User: The target is a Rieske 2Fe-2S domain-containing protein from Bacillaceae: MKQLVCKVDELASGEMKSFEIRNRKIVLVRNGDEFHAVSGICPHQAALMGEGHLKGTTLTTSEVGHYCYGKDRQIITCPWHHYEFDVTTGVSLFDSEYKLKTYNVEVTNDEVLIDI

The starting nanobody, numbered sequentially like the target, is: QVQLQESGGGLVQAGGSLRLSCAGSGRGVTFNTMAWFRQAPGKEREFVSSIRLDLGSTVYRDSVKGRFTIARDNAANAVYLQMNSLKPEDTAVYYCAAFDKRTRYEYWGQGTQVTVSS

The two are predicted to dock like this:
């Protein structure tokens, strides 16, 4: 069921904002013209993900000992124990068995909607 | 199909105690973490306490430390919240939550009302 979260201009690129929708904590993340919605509750011990921060991560290259920084503003951190999740997939960078729930996002008529 | 059932809410006098229970039912379900949240009328749902079912480590909201104790019973697939020295500001609907790291699903109960009269 689609639920209105906010207007597009309520969230700048590279930022995140917490919402409560249908009794669920949701964090909406904007990266450019893309919006991603994830659970606002860390699966580790139920910390509020909206109190964390966004970052990128170090990526390996084909050359040993050479790294690059990527996925800027795509990684959300848990504020208590610093678990890191890719907001596009919900997959933890730290422990592949932990996953953060993601929600499908639709943008139409300057409104951001989620399937919840 | 995972279901969470809370029980133990009710009306209690300030300074009194209640014990909330949350039992998970499911076919071979194993949760990694269970937690209690609460929501007073007109307010956002707030964290109360959590416990890891594998290690037993606990977290408490500051305002309930020393008054509330969360405990697990892995054999019963259940978690309990012992609430002592209750205050009128503890009045809320209390929700049980459970997290299954394998499926990434969050499970929520229907809630149980706790009312603390002055």
């Amino acid at each position: 069921m689609k639920q209105l979260v906010c207007k597009v201009d309520e969230l700048a690129s590279g930022e995140m904002k917490s919402f409560e929708i249908r009794n669920r904590k949701i964090v909406l993340v904007r990266n450019g013209d893309e919006f991603h919605a994830v659970s606002g509750i860390c699966p580790h011990q139920a910390a509020l993900m909206g109190e964390g921060h966004l970052k990128g991560t170090t990526l390996t290259t084909s050359e040993v000992g050479h790294y690059c920084y990527g996925k800027d503003r795509q990684i959300i951190t848990c504020p208590w124990h610093h678990y890191e999740f890719d907001v596009t997939t919900g997959v933890s960078l730290f422990d592949s068995e932990y996953k953060l729930k993601t929600y499908n996002v639709e943008v139409t008529n300057d409104e951001v909607l989620i399937d919840i | 199909q995972v279901q969470l059932q809370e029980s133990g809410g009710g009306l209690v006098q300030a300074g009194g105690s209640l014990r909330l229970s949350c039992a998970g039912s499911g076919r071979g379900v194993t949760f990694n973490t269970m937690a209690w949240f609460r929501q007073a009328p007109g307010k956002e749902r707030e964290f109360v306490s959590s416990i890891r079912l594998d290690l037993g480590s606990t977290v408490y909201r500051d305002s309930v430390k020393g008054r509330f104790t969360i405990a697990r019973d892995n054999a019963a697939n259940a978690v309990y919240l012992q609430m002592n020295s209750l205050k009128p500001e503890d009045t809320a609907v209390y929700y049980c939550a459970a997290f299954d790291k394998r499926t990434r699903y969050e499970y929520w109960g229907q809630g149980t009302q706790v009312t603390v009269s002055s």

Reply: All structures and binding effects here come from computation, not measurement.

User: Where does N32W/F99Y land relative to the starting design?

Reply: Below it, by prediction. Binder N32 hydrogen-bonds to the target's P43 backbone, and binder F99 rests on target I41, P43 and A46. The variant has no reliable pose, so neither change can be singled out. The start remains the baseline.

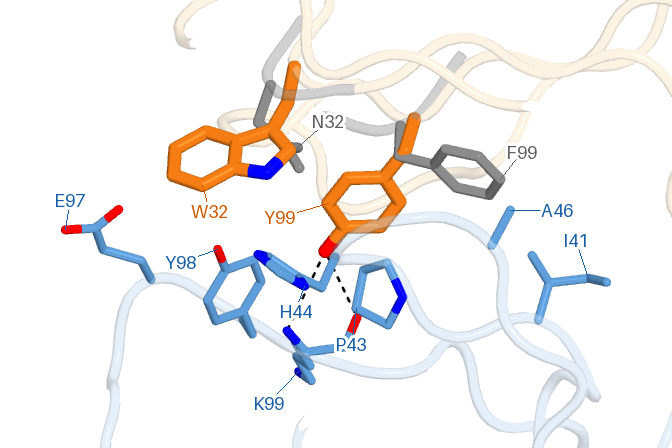
N32W/F99Y near target I41, P43 and A46, with old side chains gray, new ones orange and target residues blue. Throughout, dashed lines are the polar contacts of just the one model drawn; only those that persist from model to model count as bonds in the text.

User: Were the binder to carry R104F, how would it fare?

Reply: Better, the prediction says. The CDR3 arginine sits beside target K99, a like charge. Phenylalanine lies against target P43, E97, Y98 and K99, probably relieving repulsion while adding nonpolar contact. R104F joins the baseline.

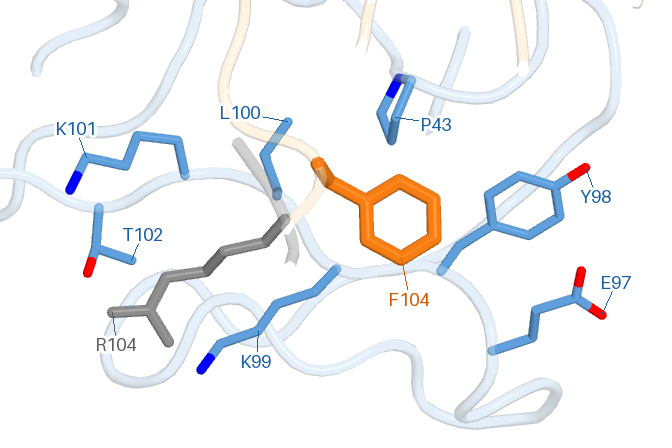
R104F beside target P43, E97, Y98 and K99.

User: What's the likely effect of F99I/F104G/Y105R?

Reply: A large predicted loss in binding. Three CDR3 aromatics go at once, including the pair covering target P43, and no dependable pose emerges. The baseline stands.

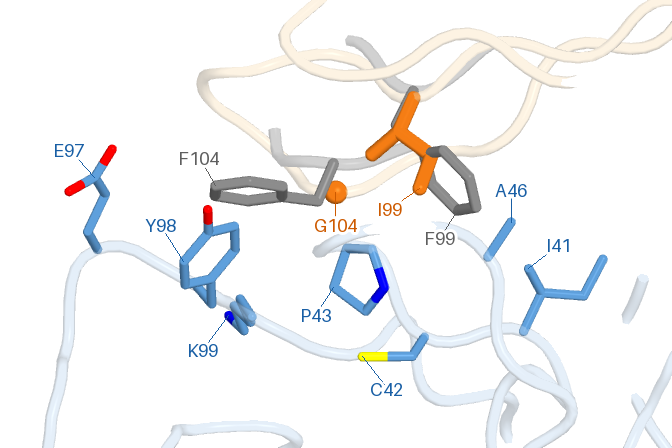
F99I/F104G laid onto the earlier design's pose, near target I41, P43 and Y98.

User: Is Y105R alone likely to gain or lose affinity?

Reply: It is expected to lose affinity. The tyrosine hydrogen-bonds to target R24 and leans on R24 and K101. Arginine keeps no lasting contact, plausibly repelled by those positive residues, and is dropped.

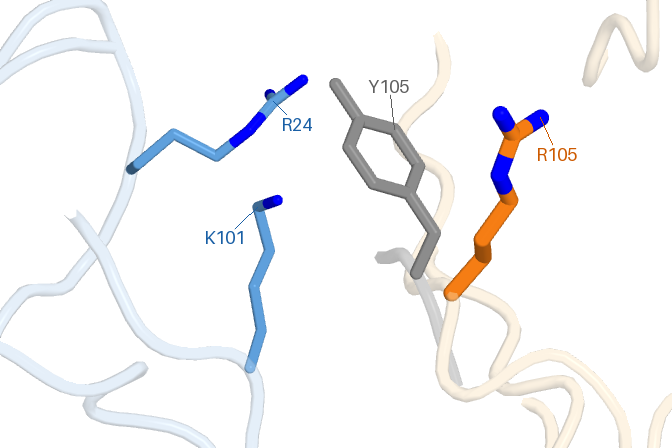
Y105R near target R24 and K101.

User: Is T33R a gain or a loss?

Reply: A modelled loss. This CDR1 threonine hydrogen-bonds to the backbone of target P43 and H44. Arginine keeps only the H44 bond, and binder R52 loses its hold on H44, which suggests crowding. Threonine stays.

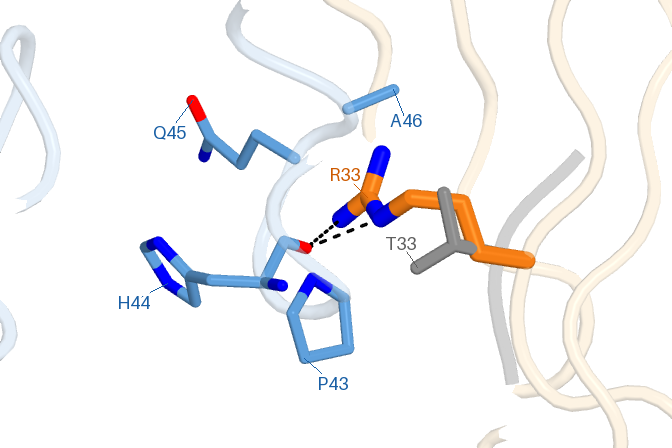
T33R against target P43, H44 and Q45.

User: Where does F99L land?

Reply: On par with the baseline in the predictions. Leucine gives up target C42 but still covers I41 and P43, so an aliphatic side chain apparently suffices here. Phenylalanine stays.

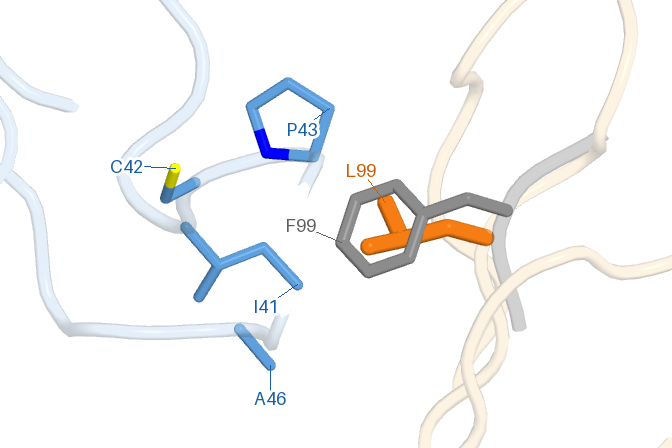
F99L beside target I41, C42 and P43.

User: How would the binder fare with I51T?

Reply: About the same, as computed. Either side chain at this CDR2 position only grazes target Q45, so little seems at stake. The baseline keeps isoleucine.

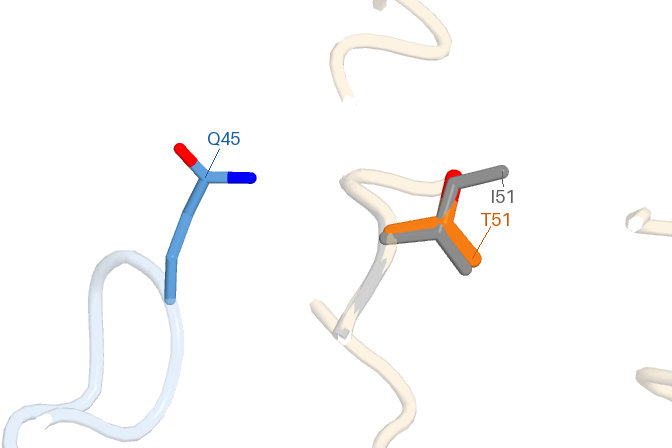
I51T near target Q45.

User: What should I expect from N32A/F104L?

Reply: Weaker predicted binding. Alanine loses the hydrogen bond to the target's P43 backbone, and leucine reaches only target K99, leaving P43, E97 and Y98. Either could be responsible, and neither is kept.

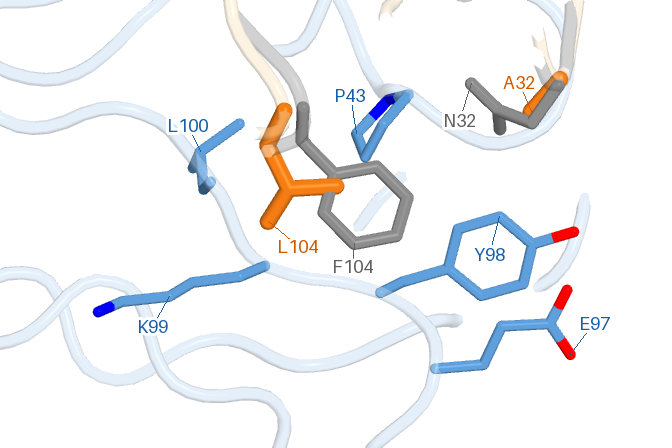
N32A/F104L near target P43, Y98 and K99.

User: Does A97W/F99Y gain or lose affinity?

Reply: It is predicted to gain a great deal. In CDR3, alanine makes no lasting contact, whereas tryptophan spreads over target I41, P43 and A46. The tyrosine lies against target P43 and Y98 and hydrogen-bonds to the K99 backbone. The pair seems to divide the work, one covering the hydrophobic patch and the other adding a polar anchor. Both enter the baseline.

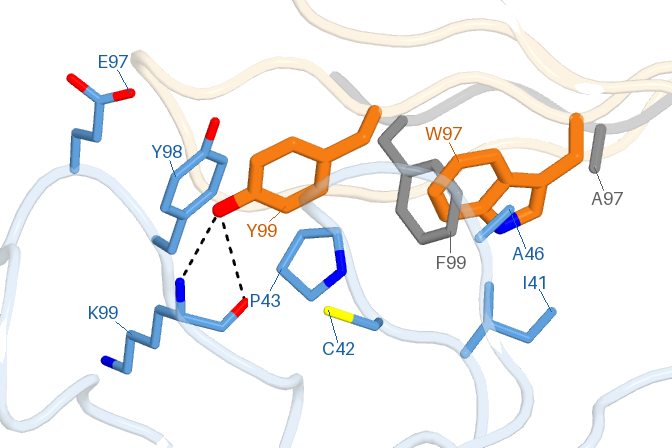
A97W/F99Y against target I41, P43, A46, Y98 and K99.

User: Would you call F104V a gain or a loss?

Reply: Neither; the prediction is a wash. In this baseline the phenylalanine touches just target E97 and K99, while valine touches K99 and K101. With binder Y99 now on target P43 and Y98, the ring may be dispensable. The baseline is unchanged.

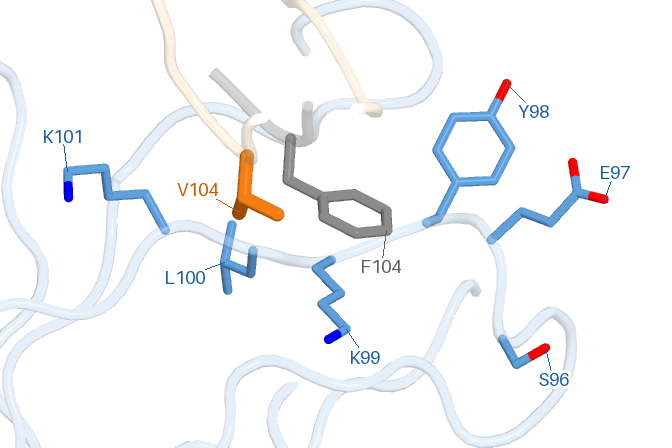
F104V beside target E97, K99 and K101.

User: Where does T33L/R52I/Y99R land?

Reply: Far below the baseline, by prediction. Leucine forfeits the hydrogen bonds to the target's P43 and H44 backbone, isoleucine loses target H44, and arginine leaves target Y98. Trading polar anchors for hydrocarbon may be costly, though the effects can't be separated. None is kept.

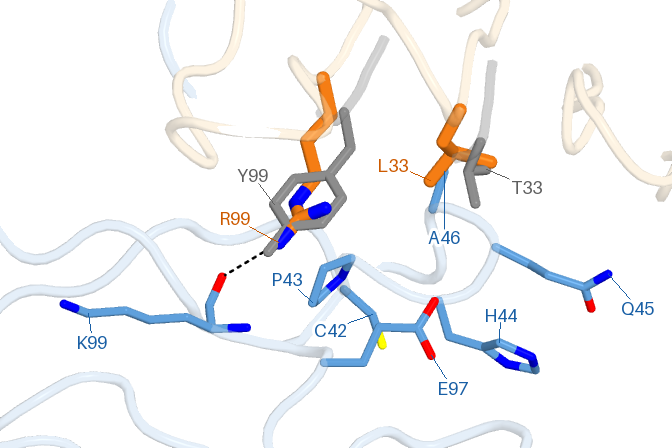
T33L/Y99R near target P43, H44, Q45 and K99.

User: How would the binder fare with N32L/S50R/S57T?

Reply: Much worse, as modelled, with no trustworthy pose. Binder N32 now only brushes target Y98, but both CDR2 serines hydrogen-bond with target Q45. Arginine may not fit there, although nothing isolates it. The baseline holds.

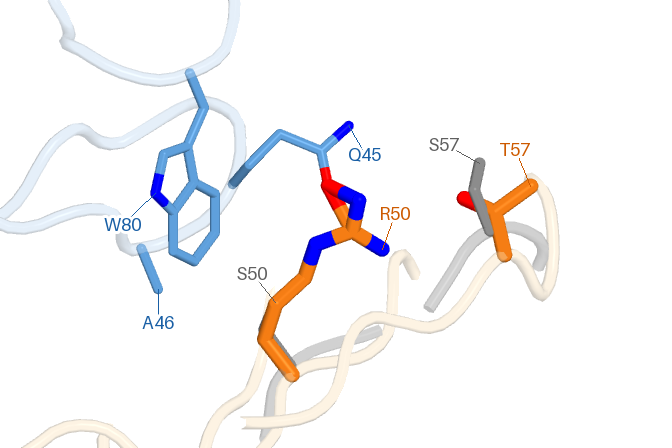
S50R/S57T near target Q45, A46 and W80.

User: What's the likely effect of S57D/F104V/Y105N?

Reply: A predicted gain. Aspartate keeps serine's backbone bond to target Q45 and adds another hydrogen bond, as does binder S50. Asparagine bonds to target K101, replacing a tyrosine that no longer makes lasting contact, and valine lies on target K99 and K101. Since F104V alone is neutral, the polar changes probably contribute. All three join the baseline.

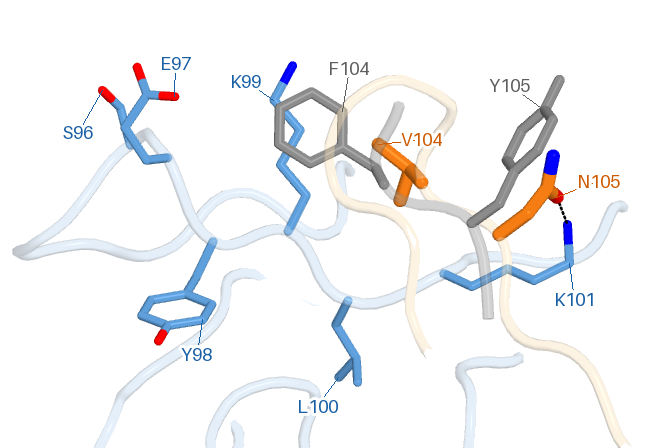
F104V/Y105N beside target E97, K99 and K101.

User: Is Y99D likely to gain or lose affinity?

Reply: It is expected to lose affinity. Aspartate still touches target P43 but misses the K99 backbone bond, probably being too short, and its charge may suit the proline poorly. Binder S50 and D57 also each lose a bond to target Q45. Tyrosine stays.

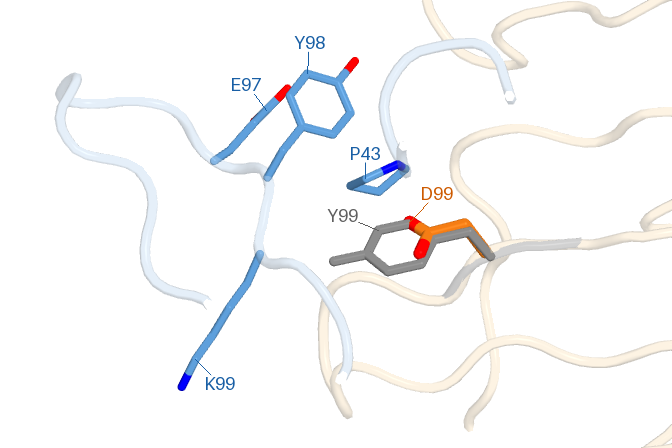
Y99D near target P43 and K99.

User: Is W97V a gain or a loss?

Reply: A large computed loss. Tryptophan covers target I41 and A46, while valine has no lasting contact, and hydrogen bonds to target Q45 and Y103 disappear elsewhere. This isolates binder position 97, where being hydrophobic seems insufficient without reach. Tryptophan stays.

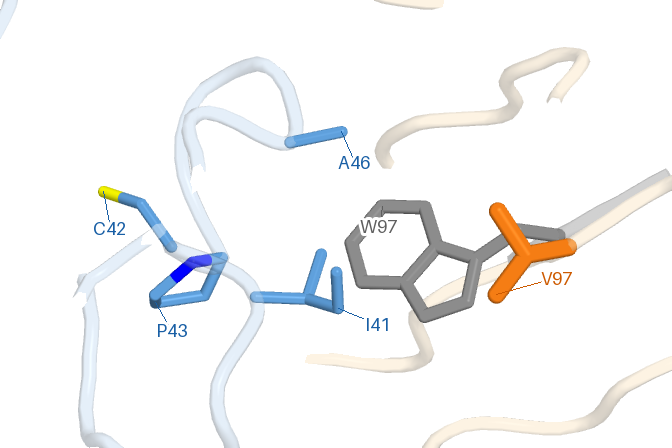
W97V beside target I41, P43 and A46.

User: Where does S50Q/V104T/N105T land?

Reply: Far below the baseline in the predictions, without a credible pose. The changes replace the serine bonded to target Q45 and two residues touching target K101. Both designs that enlarge binder S50 fare badly, hinting at tight space, but both carry other changes. None is adopted.

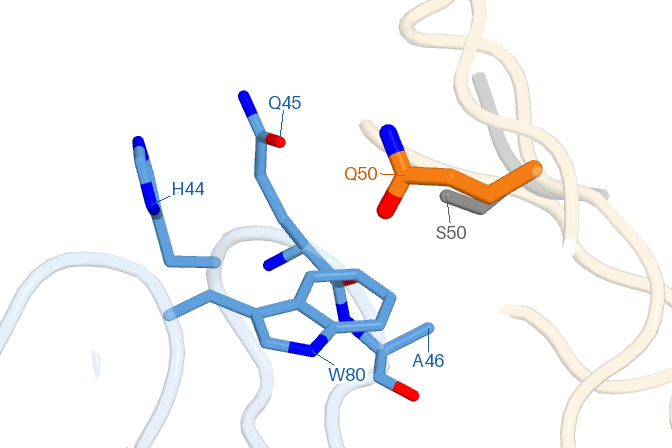
S50Q near target H44, Q45 and W80.

User: How would the binder fare with R52K/N105R?

Reply: Worse, by prediction. Lysine keeps the hydrogen bond to target H44 but not Y98. Arginine loses the bond to target K101 and again finds no stable partner at binder position 105, consistent with charge repulsion. The baseline stands.

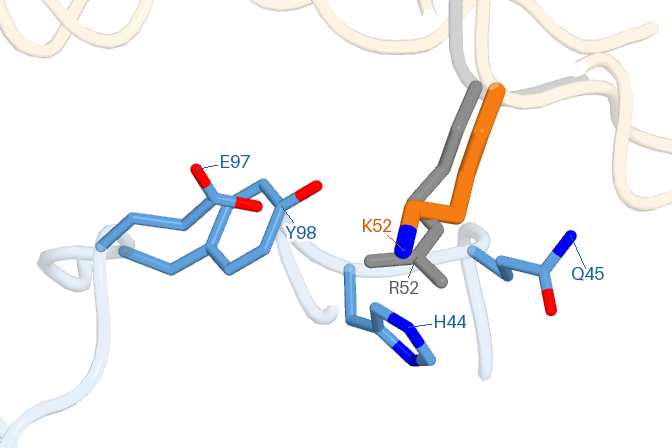
R52K near target H44, Q45 and Y98.

User: What's the likely effect of I51L/R52E/D57K?

Reply: No real change in predicted binding. Leucine, like isoleucine, only skims target Q45. Glutamate gives up the bonds to target H44 and Y98, and lysine keeps only its backbone bond to Q45. The contacts don't explain why these losses are tolerated. The baseline stays.

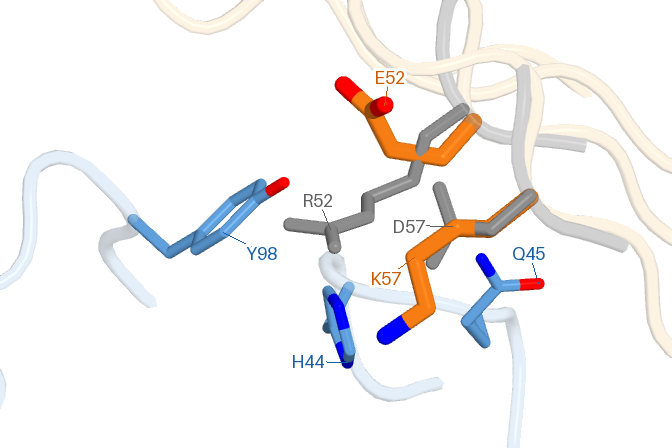
R52E/D57K near target H44, Q45 and Y98.

User: Which design is best overall?

Reply: The one carrying S57D/A97W/F99Y/R104V/Y105N, predicted to bind far better than the start, with a confidently modelled interface: QVQLQESGGGLVQAGGSLRLSCAGSGRGVTFNTMAWFRQAPGKEREFVSSIRLDLGDTVYRDSVKGRFTIARDNAANAVYLQMNSLKPEDTAVYYCWAYDKRTVNEYWGQGTQVTVSS

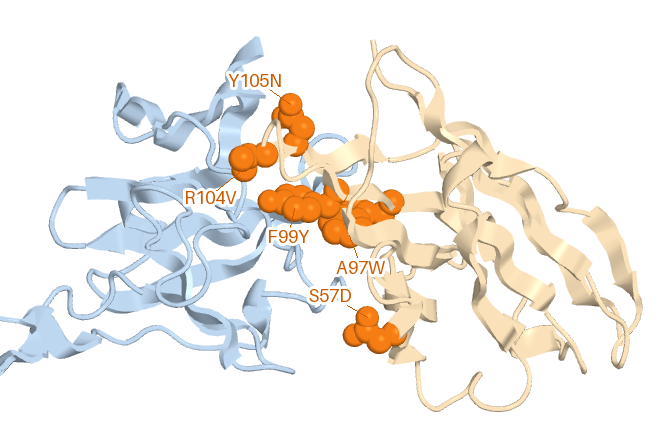
The final complex, target pale blue and binder pale orange, with side chains that differ from the start as orange spheres.

User: What does this target want from a binder?

Reply: The predictions most clearly favor a large hydrophobic side chain, tryptophan, at binder position 97, covering target I41 and A46 along with framework F37. Beside it they favor tyrosine at 99, lying on target P43 and bonding to the K99 backbone.

Along the target's P43 to Q45 loop, they favor small hydrogen-bonding residues: binder T33 and, less certainly, S50. Binder R52 and D57 add bonds there but can be replaced together with I51 at no apparent cost.

Facing target K99 and K101, they favor an uncharged residue at binder 104, phenylalanine or valine, and a neutral hydrogen-bonding one such as asparagine at 105. They disfavor arginine at 33, 104 or 105, aspartate at 99, and a small side chain at 97.